# Editing a minibinder against a GH18 domain-containing protein

The target is a GH18 domain-containing protein from Pentapetalae.

Target sequence: MLRGKKVYLTAAPQCPLPDAWIGDALTTGLFDYVWVQFYNNPPCQYNPSNAVSFEDAWKQWTSAIPADKIFLGLPAAPQAAGSGFVPASELTSTVLPTIKGSSKYGGVMLWSKYYDDLDHYSASIKSHV

Starting minibinder: MRVRFRFRGRIFLLYIEDDGSVYVYQVDKSDPSRNRLIIVARIVDVGGDYLVNVPIIDVSRDSVSEVLLRIKEAVANL

Predicted starting complex, target first:
């Protein structure tokens, strides 16, 4: 690293694979962190009535994408996305236990600070991520 | 910052704007008004290191790694 600064490449693809916009770039191994948007996409986002689709998508991302860490991207409040909001209690009790075992699990990324300020979502999940 | 570079017979223009926006174009040698925007990215300063978020990539598979490495190099020299 020149001058002591480290530069990290990050991407925020939507959860369907392959990603139409950056799919080829994601396979290069040059991305450090990938913040996958598990919302606005019913076939791969978390659904309490059918969690298998989400679990399969998470496994696909963590096995297929050669990034250092894969993050679970979620809306911070119901109004932050058209679909895919997960209540904090359900995230911590049900969703996180199924994905935290992966060596590539990097954490949760919330869209966005504005919406997080509305319901304090990050504070309610911080000890479980 | 503005950087011009060549790779595999293609010419690229890389711009880093004061607001942290990064743009990469592939040059159309016959008509510069048709230069193609192939990458849009955003730099976020995180305690003295940089995160470069890349939401849009429209560059051929044979060039994508070189272009991404050139972005990292340019940002490291800010």
């Amino acid at each position: 690293m020149l001058r002591g600064k480290k530069v990290y490449l990050t991407a925020a693809p939507q959860c369907p694979l392959p990603d139409a916009w950056i799919g080829d770039a994601l396979t290069t191994g040059l991305f450090d962190y990938v913040w996958v948007q598990f919302y606005n996409n019913p076939p791969c986002q978390y659904n309490p009535s059918n969690a298998v689709s989400f679990e399969d998508a998470w496994k696909q991302w963590t096995s297929a994408i050669p990034a250092d860490k894969i993050f679970l991207g979620l809306p911070a409040a119901p109004q932050a996305a058209g679909s895919g909001f997960v209540p904090a209690s359900e995230l911590t009790s049900t969703v996180l236990p199924t994905i935290k075992g992966s060596s590539k699990y990097g954490g949760v990324m919330l869209w966005s600070k504005y919406y997080d300020d509305l319901d304090h979502y990050s504070a309610s999940i911080k000890s479980h991520v | 910052m503005r950087v011009r570079f060549r790779f595999r017979g293609r010419i690229f223009l890389l711009y880093i704007e004061d607001d942290g926006s990064v743009y990469v174009y592939q040059v159309d040698k016959s008509d510069p008004s048709r230069n193609r925007l192939i990458i849009v990215a955003r730099i976020v300063d995180v305690g003295g290191d940089y995160l470069v978020n890349v939401p849009i990539i429209d560059v051929s598979r044979d060039s994508v790694s070189e272009v991404l490495l050139r972005i990292k190099e340019a940002v490291a020299n800010l």

Every structure and binding effect described here is computed, not measured.

Variant 1. The binder's edits are V52Q, P55G and L69Y. V52, in strand 5, shares backbone hydrogen bonds with target Y8 and T10 and packs against target L9. Loop residue P55 grazes target I22, and L69, in the helix, rests on target L30. Predicted binding is greatly reduced, with no reliable pose, so the starting design remains the baseline. Glutamine may be a poor substitute for valine, which favors strands and suits a hydrophobic neighbor, but the other edits could also contribute.

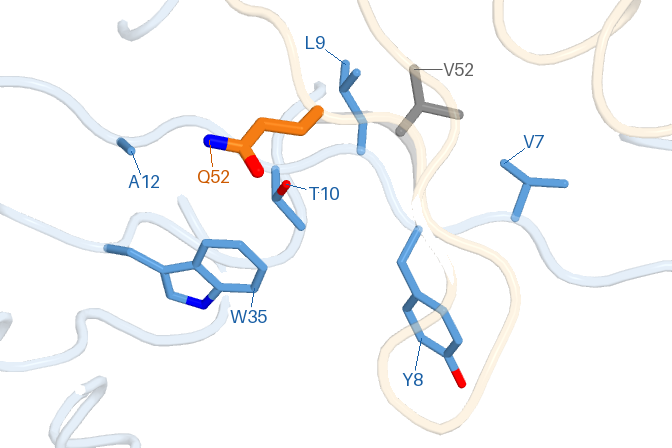
V52Q beside target Y8, L9 and T10, with the old side chain gray, the new one orange and target residues blue. Each close-up shows one of several predicted models, with close polar atoms joined by dashes; only those that persist from model to model count as bonds in the text.

Variant 2. I56T changes a binder loop residue that brushes target I22, and L69Q replaces the leucine on target L30. Predicted binding is essentially unchanged, and the baseline stays. T56 lightly touches target W21 and I22, while Q69 still packs on L30. Glutamine's methylene groups can apparently stand in for leucine here.

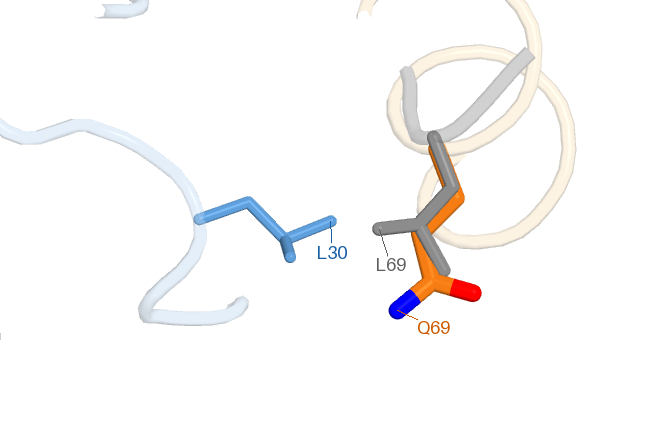
L69Q with target L30.

Variant 3. L68Q, A76G and N77A all lie in the binder's helix. L68 sits against target L9, L30 and F31, A76 grazes target L2 and V7, and N77 has no lasting contact. The modelled interface deteriorates, and the edits are dropped. Q68 keeps L9 and L30 and hydrogen-bonds to target T28, but loses F31. A polar amide probably suits this hydrophobic patch poorly, though glycine at 76 may also loosen the helix.

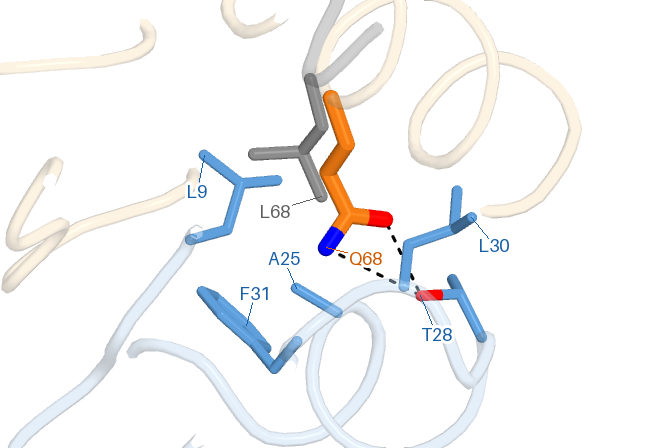
L68Q among target L9, A25, T28, L30 and F31.

Variant 4. This one combines Y50H, I56Q, L69M and V75I. Binder Y50 lies against target K5 and V7 and pairs its backbone with target K6 and Y8. Binder I56, L69 and V75 meet target I22, L30 and V7, respectively. The variant is expected to be a weaker binder and is set aside. H50, M69 and I75 keep their partners and Q56 packs on target W21, but the pose shifts and binder L51 leaves target Y33 and W35. No single edit can be blamed.

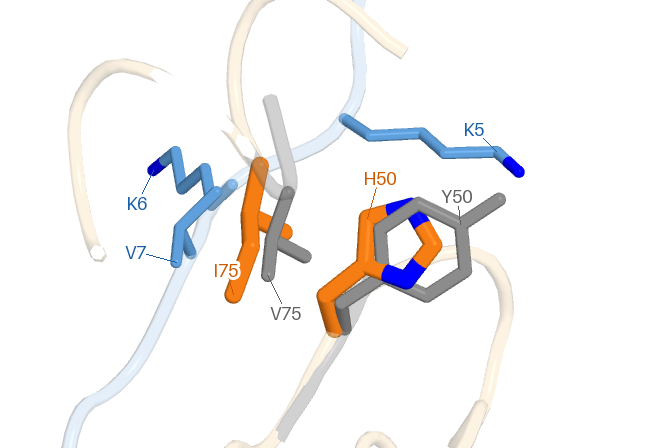
Y50H and V75I near target K5, K6 and V7.

Variant 5. In the binder's helix, S65E replaces a serine that skims target T28 and L30, and V75L replaces the valine on target V7. The pair is predicted to be harmful, so neither is kept. E65 packs on L30, L75 stays on V7, and binder L51 loses target W35. These small changes do not clearly explain the result.

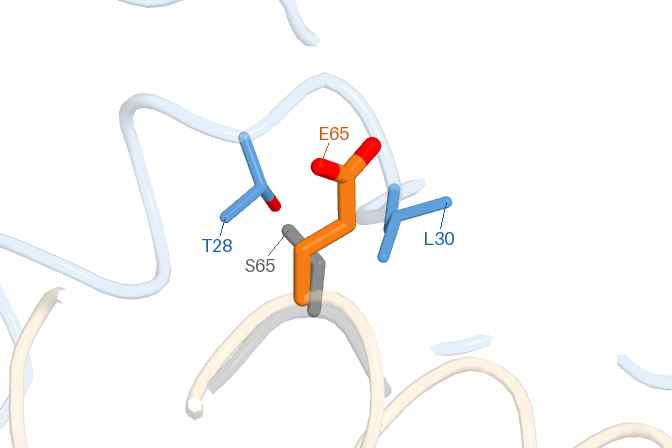
S65E beside target T28 and L30.

Variant 6. G48W alters a binder loop glycine whose backbone hydrogen-bonds to target K5, and V52M alters the strand valine against target L9. Predicted binding falls sharply, no convincing pose emerges, and the baseline stands. Tryptophan may strain the loop leading into strand 5, or methionine may support strand pairing less well than valine.

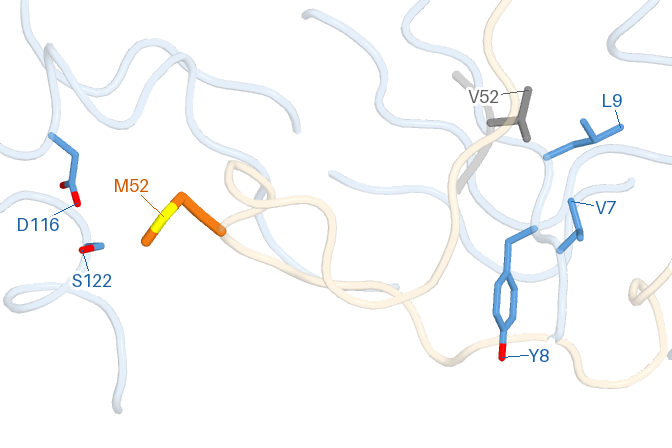
V52M laid onto the baseline pose, with target V7, Y8 and L9.

Variant 7. The edits are L51F, D58N and V75I. Binder L51, in strand 5, packs against target Y8, T10, Y33 and W35. Binder D58 has no persistent partner, and V75 touches target V7. The set is predicted to be harmless, but does not displace the baseline. F51 retains only Y8 and Y33, and I75 holds V7. The L51 contact with W35, also lost in variants 4 and 5, therefore seems dispensable.

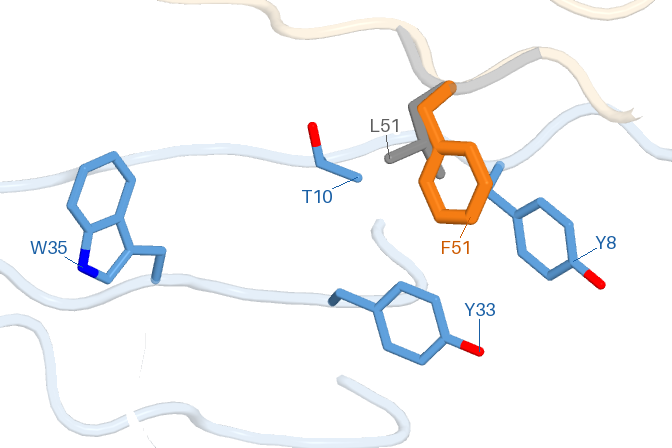
L51F with target Y8, T10, Y33 and W35.

Variant 8. R8K, Q26L and V44S fall in a binder loop, strand 3 and strand 4, at positions without steady target contact. Predicted binding stays about the same, and the baseline is retained. The replacements make no lasting contacts either, which probably explains the tolerance.

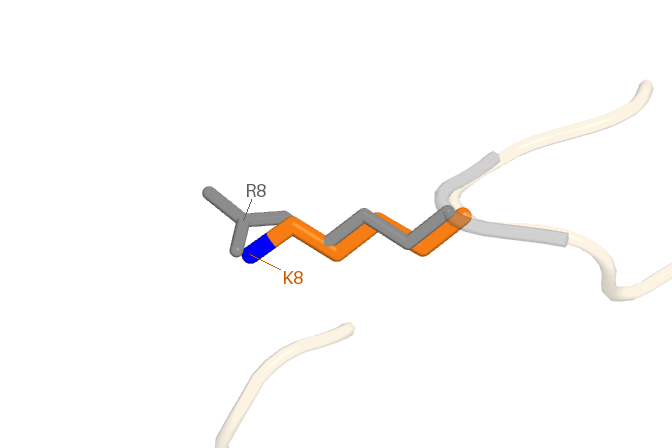
R8K, with no target residue close enough to draw.

Variant 9. V52A and N53K change strand 5, where binder V52 pairs with the target's strand and N53 brushes target T10, A11 and A12. In the helix, L69F replaces the leucine on target L30, and N77L changes a noncontacting residue. The modelled interface deteriorates severely, leaving no dependable pose, and the edits are discarded. Alanine would cover less of target L9 and favors strands less than valine, though the accompanying edits cloud the cause.

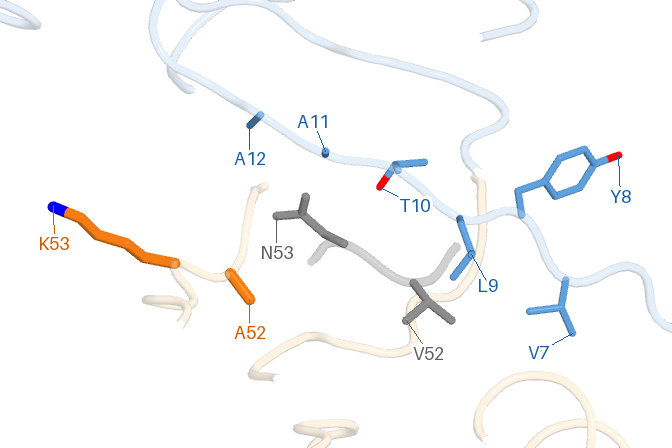
V52A and N53K laid onto the baseline pose, along target V7 to A12.

Variant 10. The binder receives Y50E, N53S and K72I. Y50 packs on target K5 and V7, N53 skims target T10 to A12, and K72 reaches from the helix to target V7 and L9. This is expected to be a far weaker binder, without a credible pose, and the baseline holds. Y50 and K72 both cover V7, so replacing them together may disturb the packing beside the paired strands.

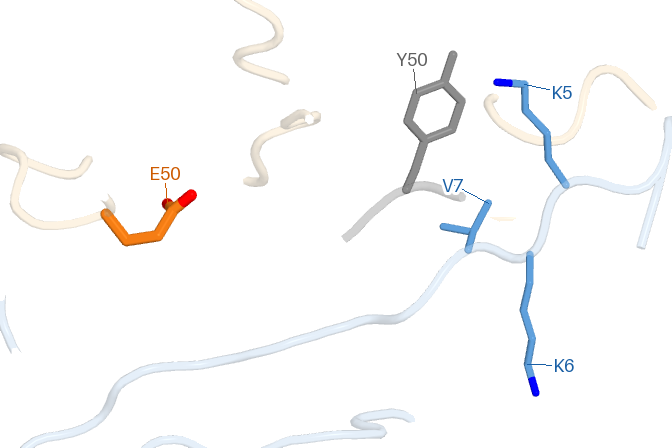
Y50E laid onto the baseline pose, near target K5, K6 and V7.

Variant 11. G48A, Y50F, L51E and V52R alter the stretch of binder running along target K5 to T10, including the leucine on target Y33 and W35. The combination is predicted to be very harmful and is not kept. No trustworthy pose remains to inspect. Putting charges in place of adjacent hydrophobic strand residues plausibly undermines the pairing.

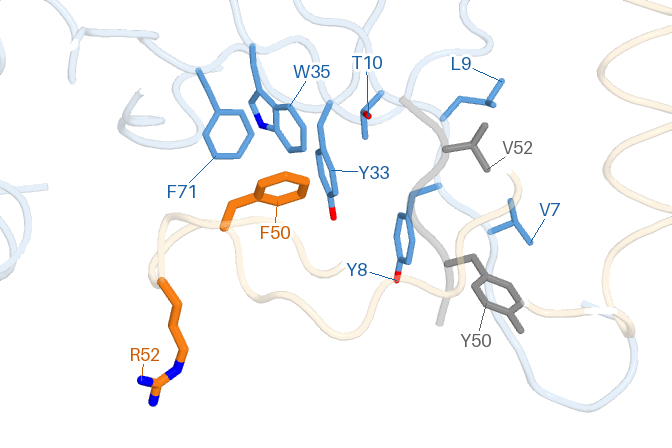
Y50F and V52R laid onto the baseline pose, near target V7 to T10, Y33 and W35.

Variant 12. The edits are D49R, I57A, S65Q and L68F. Binder D49 hydrogen-bonds to the backbone of target K6 and packs on K6 and Y8. Binder I57 rests on target I22 and A25, S65 grazes target T28 and L30, and L68 meets target L9, L30 and F31. Predicted binding is about level with the baseline, which stays. R49 keeps only Y8, A57 forms a backbone hydrogen bond with target W21, Q65 packs on L30, and F68 covers L9, A25 and F31. Binder V64 gains target T28, while L51 and V52 lose some contacts. Gains may offset losses, and phenylalanine keeps position 68 hydrophobic.

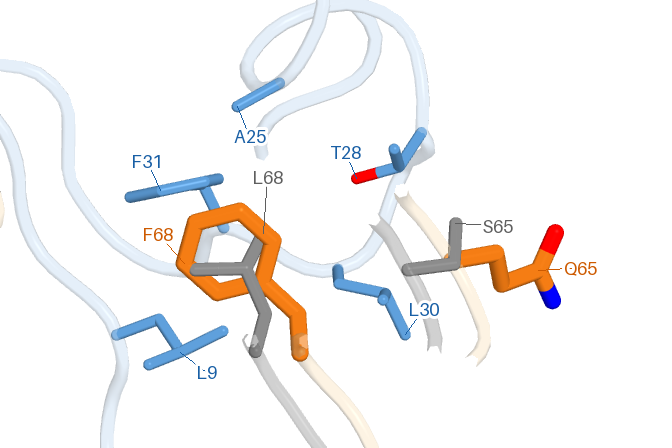
L68F and S65Q with target L9, A25, T28, L30 and F31.

Variant 13. P55E and I57L change the binder loop after strand 5, where P55 brushes target I22 and I57 packs on I22 and A25. Predicted binding is improved, and this becomes the baseline. E55 has no steady contact and L57 only grazes target W21, but neighboring binder I56 now packs on I22. The benefit may come from the loop settling differently, since the new side chains touch so little.

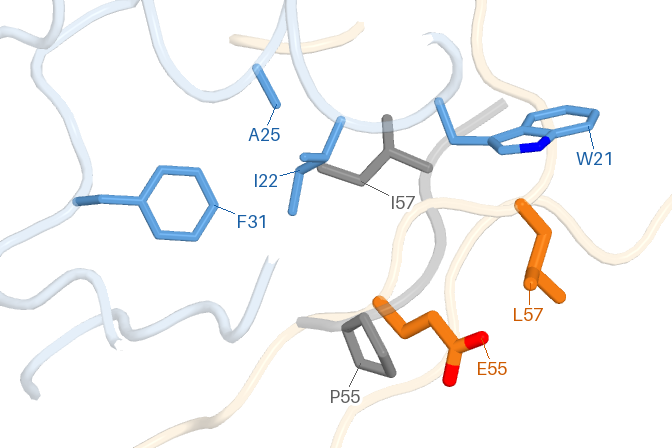
I57L and P55E near target W21, I22, A25 and F31.

Variant 14. Next come F5W, I56R, R61K and S65Y. Binder F5, in strand 1, has no steady target contact, while I56 now lies on target W21, I22 and A25. In the helix, R61 forms a salt bridge with target D24, and S65 skims target T28 and L30. The modelled interface improves, and all four edits carry forward. Y65 packs on T28 and L30. K61 touches D24 without the salt bridge, R56 grazes W21, and W5 makes no lasting contact. Binder V54 gains target L9, L57 packs on W21, and K72 forms a salt bridge with target D32. Tyrosine's broad ring may help, but its effect is not isolated.

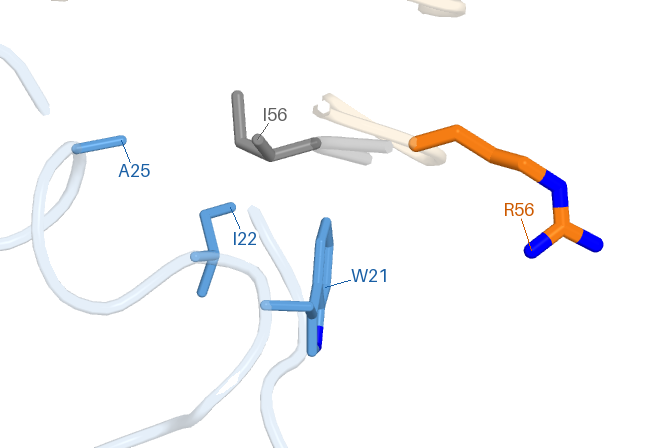
I56R near target W21, I22 and A25.

Variant 15. The edits are G48I, L57F and L68R. In the baseline, binder G48 grazes target K5, L57 rests on target W21, and L68 packs against target L9, A25, L30 and F31. Predicted binding is greatly reduced, so the baseline stays. I48 brushes target R3, K5 and K6, and F57 moves to target I22, A25 and L30. R68 gains a hydrogen bond to the L30 backbone and a salt bridge with target D32, but loses A25 and F31. The pose shifts, separating binder Y65 from target T28 and L69 from L30. As with glutamine at 68, new polar bonds seem not to repay lost hydrophobic packing.

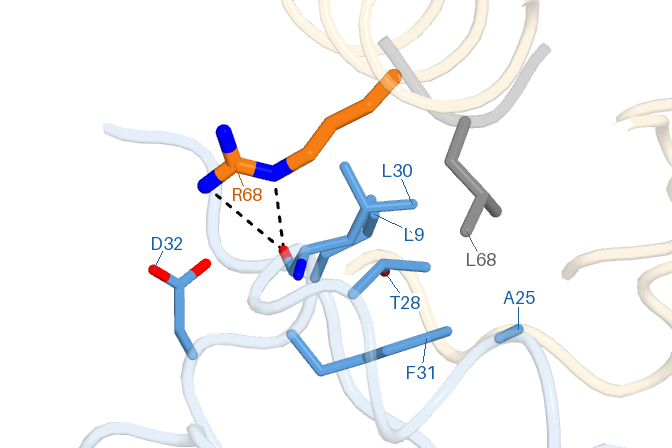
L68R with target L9, A25, T28, L30, F31 and D32.

Variant 16. G48E replaces the binder glycine near target K5, and N53H replaces an asparagine that now hydrogen-bonds to target T10. The pair is predicted to be harmless, without replacing the baseline. E48 lightly touches target K5 and K6. H53 keeps the T10 bond and adds packing on target A11, A12 and W35. Glycine is thus apparently not essential at 48, and extra contacts need not bring a predicted gain.

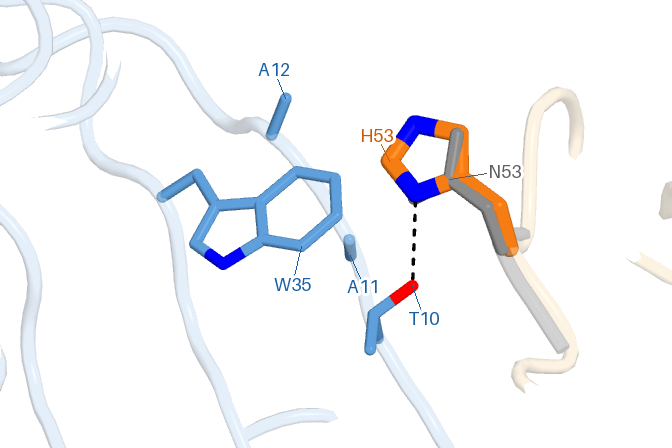
N53H with target T10, A11, A12 and W35.

Variant 17. R34E and D58N lie in binder loops and I38T in strand 4, all without steady target contact. The result is expected to be a stronger binder and becomes the baseline. The new residues also lack lasting contacts. Elsewhere, binder Y50 gains target V7, L51 trades target T10 for Y8, and N53 hydrogen-bonds to the backbone of target A11. Binder D45 loses its salt bridge with target K5, and V54 leaves target L9. Any benefit is presumably indirect, and the contacts do not identify its source.

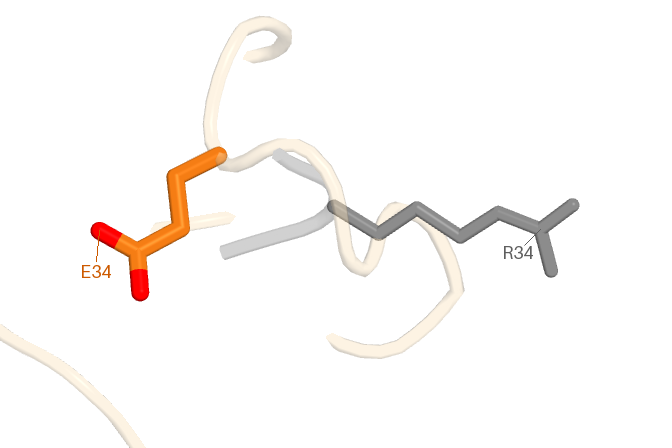
R34E, with no target residue close enough to draw.

Variant 18. I43V changes a noncontacting residue in the binder's strand 4, and Y65E replaces the tyrosine on target T28 and L30. Predicted binding shows no clear change, and the baseline stays. V43 makes no steady contact, and E65 only skims T28 and L30. The ring appears optional, which cautions against crediting it for variant 14.

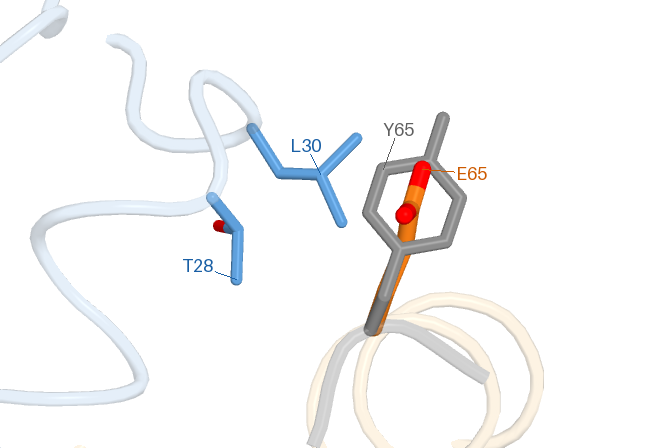
Y65E beside target T28 and L30.

The best design is variant 17, carrying P55E and I57L, then F5W, I56R, R61K and S65Y, then R34E, I38T and D58N. Its modelled interface is confident, and its predicted binding is far better than the starting design's.

Final minibinder: MRVRWRFRGRIFLLYIEDDGSVYVYQVDKSDPSENRLTIVARIVDVGGDYLVNVERLNVSKDSVYEVLLRIKEAVANL

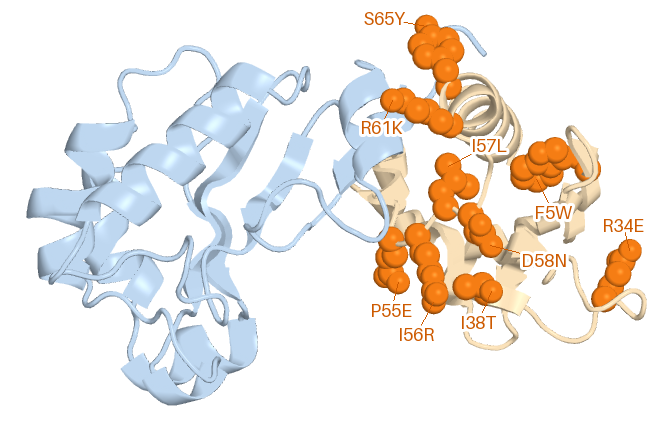
The final complex, with the target pale blue, the binder pale orange and side chains that differ from the start as orange spheres.

The predictions favor a binder strand, residues 49 to 54, paired with target K6 to T10. Keep valine at 52 against target L9, and tyrosine at 50 over target K5 and V7. Every variant replacing V52 loses its pose, and every one replacing Y50 fares worse, although all include other edits. Binder V54 supplies hydrophobic packing on target F31, while position 53 accepts asparagine or histidine, both hydrogen-bonding to target T10.

In the binder's helix, the predictions favor leucine at 68, with phenylalanine tolerated, against the hydrophobic patch around target L30 and F31. V64 covers target A25, and K72 and V75 cover target V7. Positions 65 and 69 tolerate polar side chains, though aromatics at 69 appear only in variants that lose their pose. The predicted gains come with edits around the 55 to 58 loop, the helix's start and positions outside the interface. Avoid disturbing the paired strand or trading hydrophobic packing at 68 for a hydrogen bond or salt bridge.